# Tuning a nanobody against a DUF3558 protein

The target is a DUF3558 domain-containing protein from Goodfellowiella coeruleoviolacea, possibly just one domain of it: MATRKATDGYEVCTLLSKDELQRVVGGTFTNDPAGSGFCILQTKDPYQVVSLIVTVLDDETKAKGEQTTVGGNTAYQVVDEDGACDLHVMLTDDPKAFINTLDAGVAVISGGGDACEGARKLAEAVFAKLPNA

The starting binder is a 117-residue nanobody: QVQLVESGGGLVQSGDSLRLSCTASGRIDGNYLMGWYRQAPGKRRELVADIFNFNLTNYADSVKGRFTISRDNTKDTVYLQMNSLKPEDTAVYYCNAFRIRRGIDYWGKGTQVTVSS

Here is the predicted structure of the unmutated complex.
């Protein structure tokens, strides 16, 4: 764990501007970043679904994930049966913290692209914008 | 394939409450973003509220504090509790299920809500 990050006090969907998000994941967004609980966005050319959620890392994800790092913190990369890719980035190592993880996910529906490359770029860019704890 | 059936619409007076229900014919798991949309005559369809992973919610600004979306973990049913209804809430309300891993939308046929002043 290089840096503890805040797990609340911000809106995960608007940490980056629309232009910054498009540069990171590619495509053209067909909806605007909004909301306070989670972020689910879509692009065209390629058609992607992009997700950002601050949540709890469950034991199954930890067990099946490929361990890596994002921003120097422990992270777990998970690819599902449809090829969607998520980076689960640990935000805190405080054992008393319930919400502890950023889940940055990309699903490439059509038009080509590397879901895991997109998810990693998304995770790194969002993590860099998170307030320190 | 998922089929969605809305119920609970009707004619009410300003200040009244209504509860909409949306029942899915297929299994709805955590990979679905479930939502309520509404469309008034001559207006674009707009998001009212959505819920992801059973408990993560977003609301349109116009309904925050008045509407609550919820989901029954044991049933394939999503609810919209609408309190302090205003004439401006008059619309057809549609249920949506969006499977985020495949980018597939399913829509209900809608239920009419009419709020008289």
């Amino acid at each position: 764990m290089a840096t503890r990050k805040a797990t609340d006090g911000y809106e995960v969907c608007t940490l980056l501007s629309k232009d910054e998000l498009q540069r990171v994941v590619g495509g053209t967004f067909t909806n605007d970043p909004a909301g306070s609980g989670f972020c689910i966005l879509q692009t065209k050319d390629p058609y992607q679904v992009v997700s950002l959620i601050v949540t709890v890392l469950d034991d199954e994800t930890k067990a099946k994930g490929e361990q890596t790092t994002v921003g120097g913190n422990t992270a777990y990369q998970v690819v599902d049966e449809d090829g969607a890719c998520d980076l689960h980035v640990m935000l805190t190592d405080d054992p008393k913290a319930f919400i502890n993880t950023l889940d940055a996910g990309v699903a490439v529906i059509s038009g080509g692209g590397d879901a895991c490359e997109g998810a990693r770029k998304l995770a790194e860019a969002v993590f860099a914008k998170l307030p320190n704890a | 394939q998922v089929q969605l059936v809305e119920s609970g619409g009707g004619l009410v007076q300003s200040g009244d409450s209504l509860r909409l229900s949306c029942t899915a014919s297929g299994r709805i798991d955590g990979n679905y973003l479930m939502g309520w949309y509404r469309q008034a005559p001559g207006k674009r369809r707009e998001l009212v509220a959505d819920i992801f992973n059973f408990n993560l919610t977003n609301y349109a600004d116009s309904v925050k504090g008045r509407f609550t979306i919820s989901r029954d973990n044991t049933k394939d049913t999503v609810y919209l509790q609408m309190n302090s209804l205003k004439p401006e809430d008059t619309a057809v309300y549609y249920c949506n299920a969006f499977r985020i891993r495949r980018g597939i939308d399913y829509w209900g046929k809608g239920t009419q809500v009419t709020v008289s002043s």

The site lies mostly on the target's strands. It includes hydrophobic and aromatic residues (Phe38, Ile40, Tyr47, Val49, Ile53, Ala84, Ala107, Ile109), polar Gln42 and Ser51, and acidic Asp80 and Asp86, with Gly37 and Asp82 in loops. Numbering runs sequentially along each chain, without an antibody scheme.

Each candidate makes swaps in the binder and is compared with the parent sequence, the best design up to that point. All structures and binding effects are model predictions, and experiments might disagree.

## D50N and L56F

In the binder's CDR2, Asp50 grazes target Phe38, while Leu56 rests against it. Swapping both is predicted to diminish binding sharply. Asn50 still grazes the ring, and Phe56 spreads onto target Gly37 and Ile53 as well. The contacts don't explain the loss, and the starting design stays the parent.

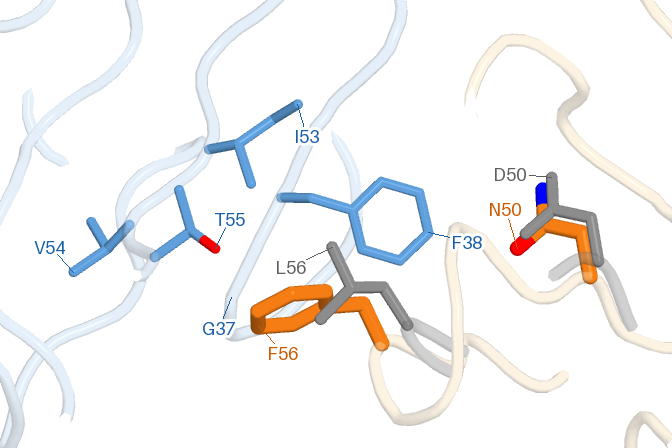
L56F and D50N near target Gly37, Phe38 and Ile53, with old side chains gray, new ones orange and target residues blue. Here and below, any dashes link polar atoms that lie close in one sampled model; some don't hold up in repeat predictions, and the text doesn't count them.

## F52L and N58R

Binder Phe52 lies against target Phe38 and Ile53, and binder Asn58 also meets Phe38. The calculation favors this candidate, which becomes the parent sequence.

Leu52 keeps the same partners, Arg58 adds target Ser36, and binder Phe54 picks up target Val56. A flexible leucine may fit the hydrophobic patch more comfortably, or arginine's reach may help; the pair doesn't separate them.

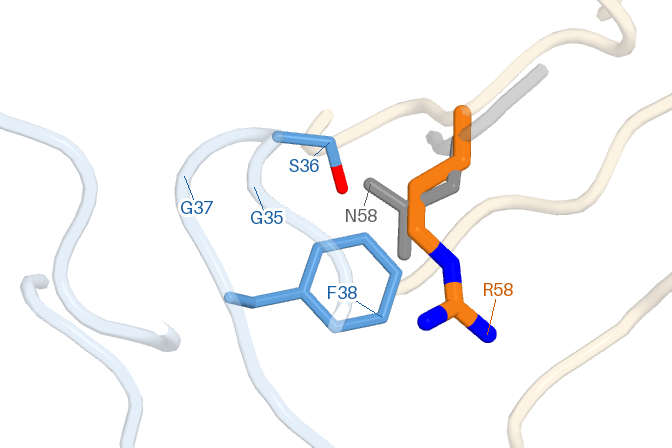
N58R beside target Ser36, Gly37 and Phe38.

## F98I and G103P

In CDR3, Phe98 covers target Ile40, Gln42 and Val49, and the Gly103 backbone hydrogen-bonds to target Tyr47. These swaps are predicted to be very damaging.

Ile98 has no lasting contact with the target. Pro103 touches target Tyr47, Val49 and Ile109, but the hydrogen bond is gone. Lost ring coverage and a stiffer loop are both plausible causes.

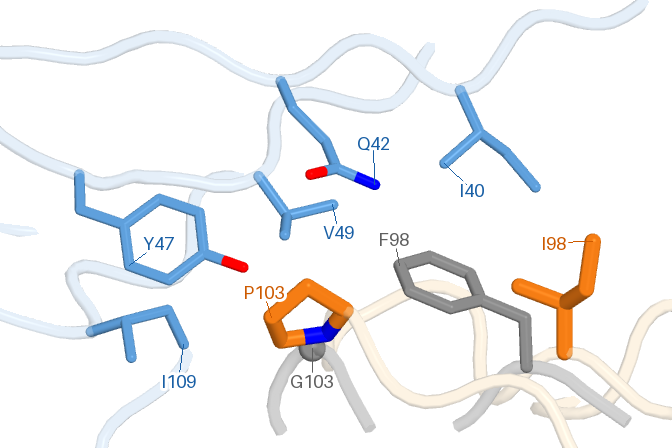
G103P and F98I among target Ile40, Gln42, Tyr47, Val49 and Ile109.

## L33G and T57V

Leu33, in CDR1, sits against target Phe38 and Ile40, while binder Thr57 only brushes Phe38. The calculation strongly disfavors the pair and cannot place the nanobody reliably. Glycine removes a hydrophobic side chain from the interface, the likelier problem, though Val57 may contribute.

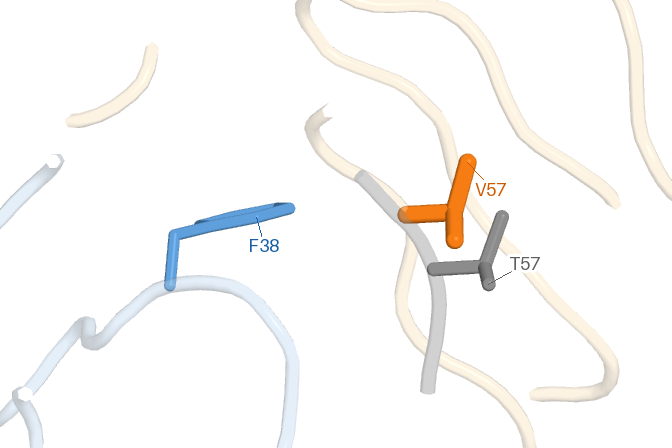
T57V next to target Phe38.

## R58N and G103A

Binder Arg58 contacts target Ser36 and Phe38, and binder Gly103 makes its backbone hydrogen bond to target Tyr47. Changing both is predicted to be tolerated, with no clear gain, so the parent stays.

Asn58 hydrogen-bonds to the Ser36 backbone and still meets Phe38. Ala103 trades its hydrogen bond for contact with target Tyr47 and Ile109. Both positions seem to have some latitude, unless opposite effects cancel.

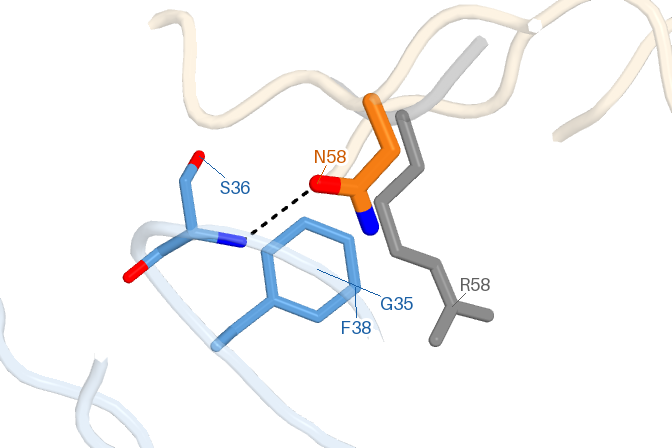
R58N near target Gly35, Ser36 and Phe38.

## L56E and T57H

Binder Leu56 leans on target Phe38, which neighboring Thr57 just reaches. Predicted binding diminishes with these swaps. Both new residues keep those contacts, but binder Phe54 loses target Val56. Glutamate may be a poor match here, since its charge prefers water to an aromatic surface.

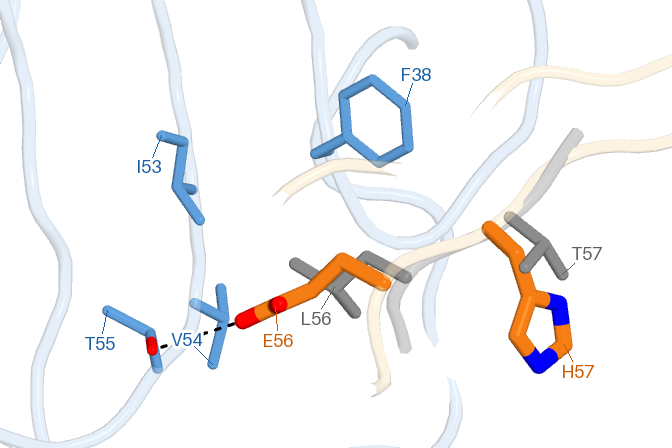
L56E and T57H near target Phe38, Ile53 and Thr55.

## L33I and I100V

Binder Leu33 touches target Phe38 and Ile40, and Ile100 in CDR3 shares Ile40. The candidate is predicted to diminish binding severely, and its docking becomes uncertain. Isoleucine branches closer to the backbone than leucine, and valine is a carbon shorter than isoleucine, so either could spoil a close fit around Ile40.

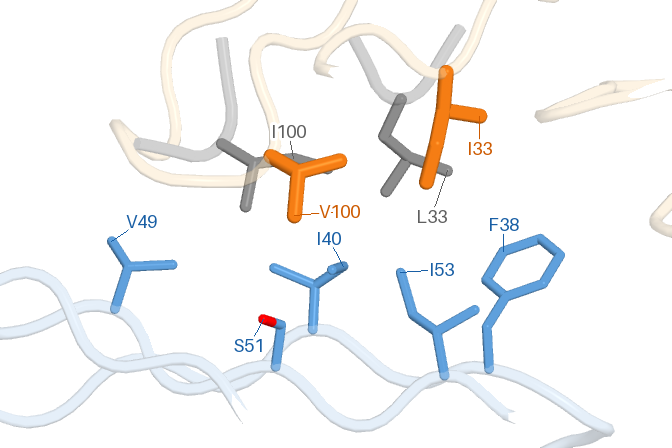
L33I and I100V with target Phe38, Ile40, Val49 and Ile53.

## R58N and F98K

Binder Arg58 lies along target Ser36 and Phe38; binder Phe98 spans target Ile40, Gln42 and Val49. This combination is heavily disfavored, with no dependable model of the complex. Because R58N was tolerated alongside G103A, suspicion falls on Lys98, which replaces a broad ring with a narrow, charged chain.

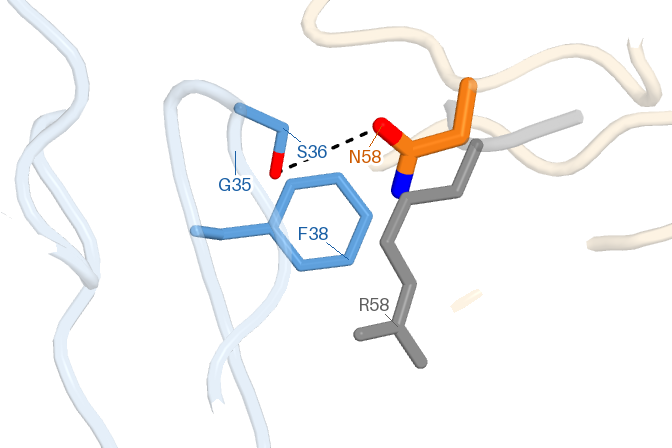
R58N alongside target Gly35, Ser36 and Phe38.

## F98L and R101Y

Binder Phe98 sits over target Ile40, Gln42 and Val49. Binder Arg101 forms a salt bridge with target Asp86, hydrogen-bonds to Ser51 and touches Ala84. The calculation predicts major damage from replacing them.

Leu98 retains only Ile40, and Tyr101 rests against Asp86 with no charge to pair with it. Reduced hydrophobic coverage and the missing salt bridge probably both matter.

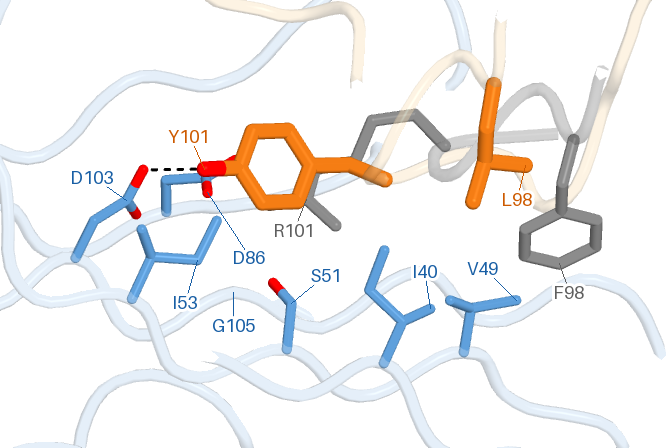
R101Y and F98L near target Ile40, Val49, Ser51 and Asp86.

## L33I and L56Y

Both binder leucines contact target Phe38, and Leu33 also reaches Ile40. Binding is predicted to fall steeply, and no convincing arrangement emerges. L33I has now accompanied this result with different partners, hinting that shape matters at 33, although the bulkier Tyr56 could also interfere.

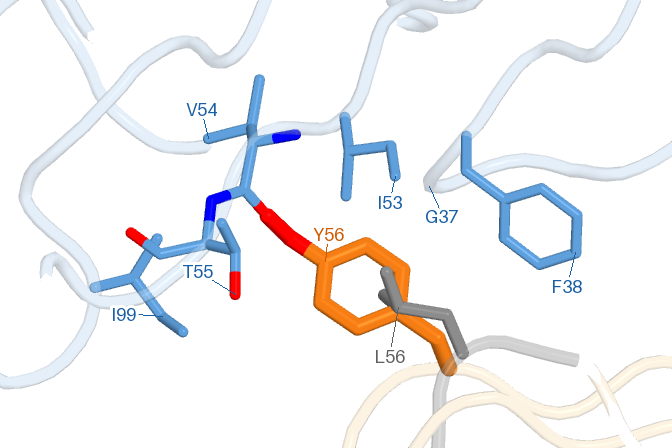
L56Y near target Gly37, Phe38 and Ile53.

## D50G and T57I

Binder Asp50 and Thr57 each make only glancing contact with target Phe38. The calculation disfavors this candidate by a wide margin.

The new residues still skim Phe38, but the nanobody shifts. Binder Arg58 moves from target Ser36 to Gly37, binder Phe54 loses target Val56, and binder Phe98 loses target Gln42. The original residues may help hold the binding surface in shape.

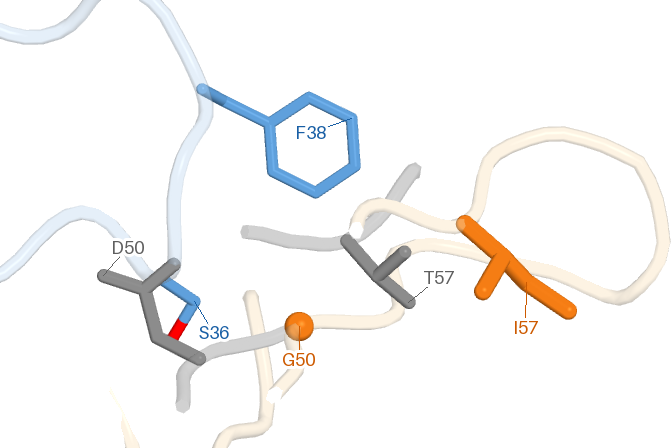
D50G and T57I near target Ser36 and Phe38.

## N53S and I104E

Neither Asn53 in CDR2 nor Ile104 in CDR3 is in consistent contact with the target. The swaps are predicted to boost binding, and both carry forward into the new parent sequence.

Ser53 and Glu104 also stay off the target. Elsewhere, binder Arg102 gains a salt bridge with target Glu81, while binder Phe54 lets go of target Val56. The benefit may be indirect, perhaps through loop positioning.

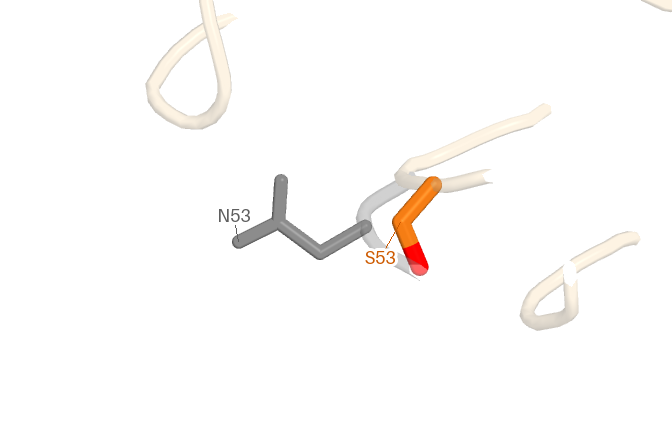
N53S, with no target residue close enough to draw.

## T57Q and R101Q

Binder Thr57 skims target Phe38, and binder Arg101 pairs with target Asp86 while touching Ala84. This candidate is predicted to be damaging.

Gln57 still skims Phe38, and Gln101 keeps Ala84 but forms no salt bridge. Binder Arg58 also loses target Ser36. Removing a positive charge beside the target's aspartates is the simplest explanation, though it isn't isolated.

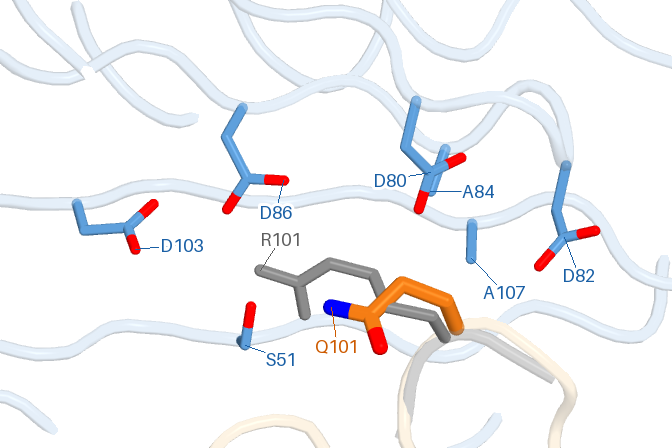
R101Q near target Asp80, Asp82, Ala84 and Asp86.

## L33I and F98R

Binder Leu33 and Phe98 share target Ile40, with Leu33 extending to Phe38 and Phe98 to Gln42 and Val49. The calculation comes out strongly against swapping them and finds no trustworthy binding position. Altered branching at 33 and a charge over hydrophobic residues at 98 could each be enough.

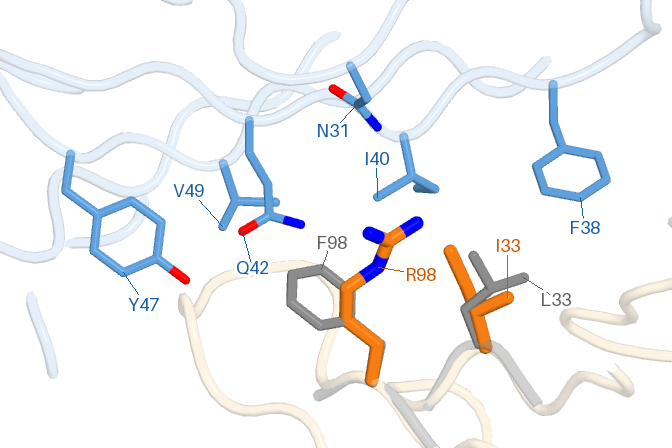
F98R and L33I, overlaid on the parent's pose, near target Phe38, Ile40, Gln42 and Val49.

## F98H and R101H

Binder Phe98 covers target Ile40, Gln42 and Val49, while binder Arg101 meets target Ala84 and bridges to Asp86. A pair of histidines is predicted to diminish binding greatly.

His98 only grazes Ile40 and Gln42, suggesting that a smaller, polar ring cannot stand in for phenylalanine. His101 keeps Ala84 and hydrogen-bonds to target Asp80 and Asp86, but being mostly neutral, it probably offers less than arginine. Binder Arg102 also loses its bridge to target Glu81.

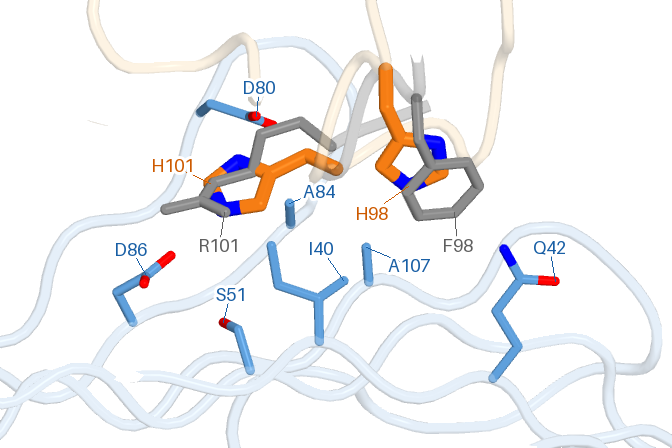
R101H and F98H near target Ile40, Gln42, Asp80, Ala84 and Asp86.

## L33K and L52P

Binder Leu33 and Leu52 both meet target Phe38, with Leu33 also against Ile40 and Leu52 against Ile53. These swaps are predicted to be highly damaging, leaving the binding mode unresolved. Lysine brings charge to a hydrophobic patch, and proline may distort the start of CDR2.

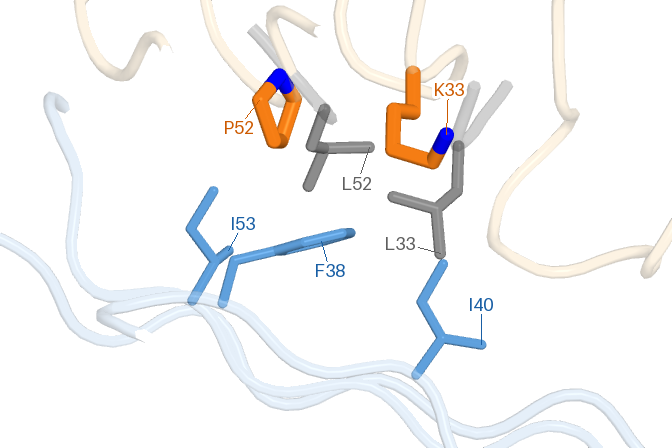
L52P and L33K beside target Phe38, Ile40 and Ile53.

## L33F and D50S

Binder Leu33 nestles against target Phe38 and Ile40, with binder Asp50 at the fringe of Phe38. The candidate is strongly disfavored, and the model cannot settle on a placement. Phenylalanine may be too large for the space leucine fills, though losing Asp50 is also suspect.

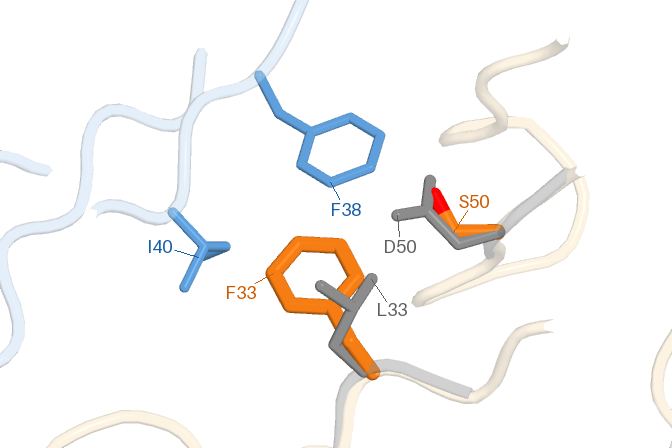
L33F and D50S, overlaid on the parent's pose, beside target Phe38 and Ile40.

## F54I and R99H

In the current parent, neither Phe54 in CDR2 nor Arg99 in CDR3 holds a persistent target contact. Swapping them is predicted to be advantageous, and both are kept.

Ile54 stays clear of the target, and His99 lightly touches target Asp82. Binder Arg101 gains a salt bridge with target Asp80, while binder Arg102 loses its bridge to Glu81. CDR3 may sit better against the acidic patch, but neither swap can be credited alone.

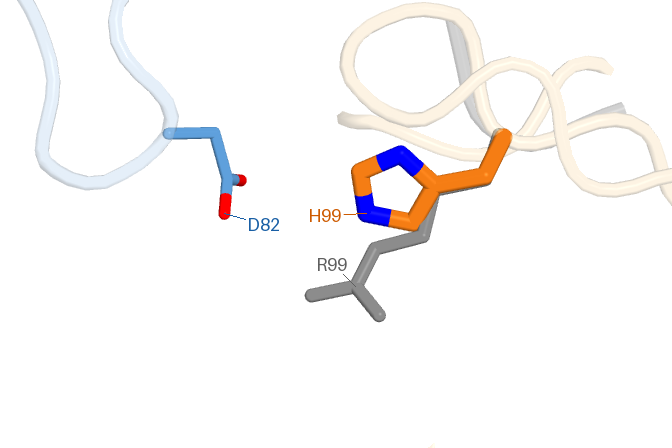
R99H near target Asp82.

## What this target wants

The best design carries F52L, N53S, F54I, N58R, R99H and I104E. It is predicted to bind far better than the start, with a confidently modelled interface: QVQLVESGGGLVQSGDSLRLSCTASGRIDGNYLMGWYRQAPGKRRELVADILSINLTRYADSVKGRFTISRDNTKDTVYLQMNSLKPEDTAVYYCNAFHIRRGEDYWGKGTQVTVSS

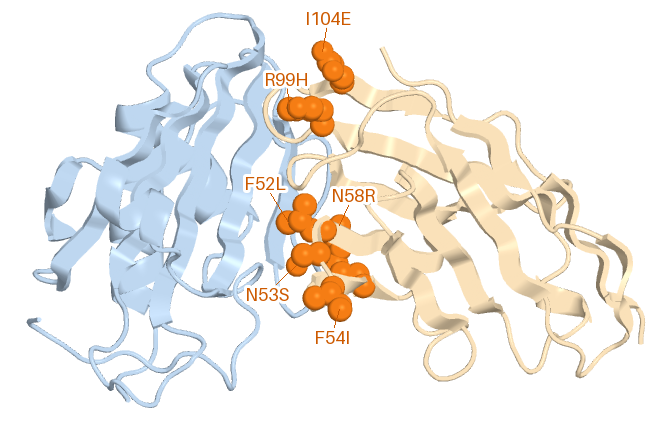
The final complex, with the target pale blue, the binder pale orange and side chains that differ from the start as orange spheres.

The predictions favor closely fitted hydrophobic side chains over the target's Phe38, Ile40, Val49 and Ile53. The binder supplies Leu33, Leu52, Leu56, Phe98 and Ile100. Every candidate that replaced Leu33 or Phe98 fared far worse, even with similar side chains, although each included another swap.

At the target's acidic patch, the predictions favor arginine: binder Arg101 pairs with Asp80 and Asp86, and Arg102 with Asp82. Binder Gly103 adds a backbone hydrogen bond to target Tyr47, though alanine appears acceptable there, as does asparagine in place of binder Arg58.

The calculations argue against charge or large shape changes on the hydrophobic patch, and against neutralizing binder position 101. They also suggest keeping binder Asp50 and Thr57 despite their light contacts. The predicted gains came with swaps at binder positions 52 and 58 and at the peripheral positions 53, 54, 99 and 104, with Leu33, Phe98 and Arg101 left intact.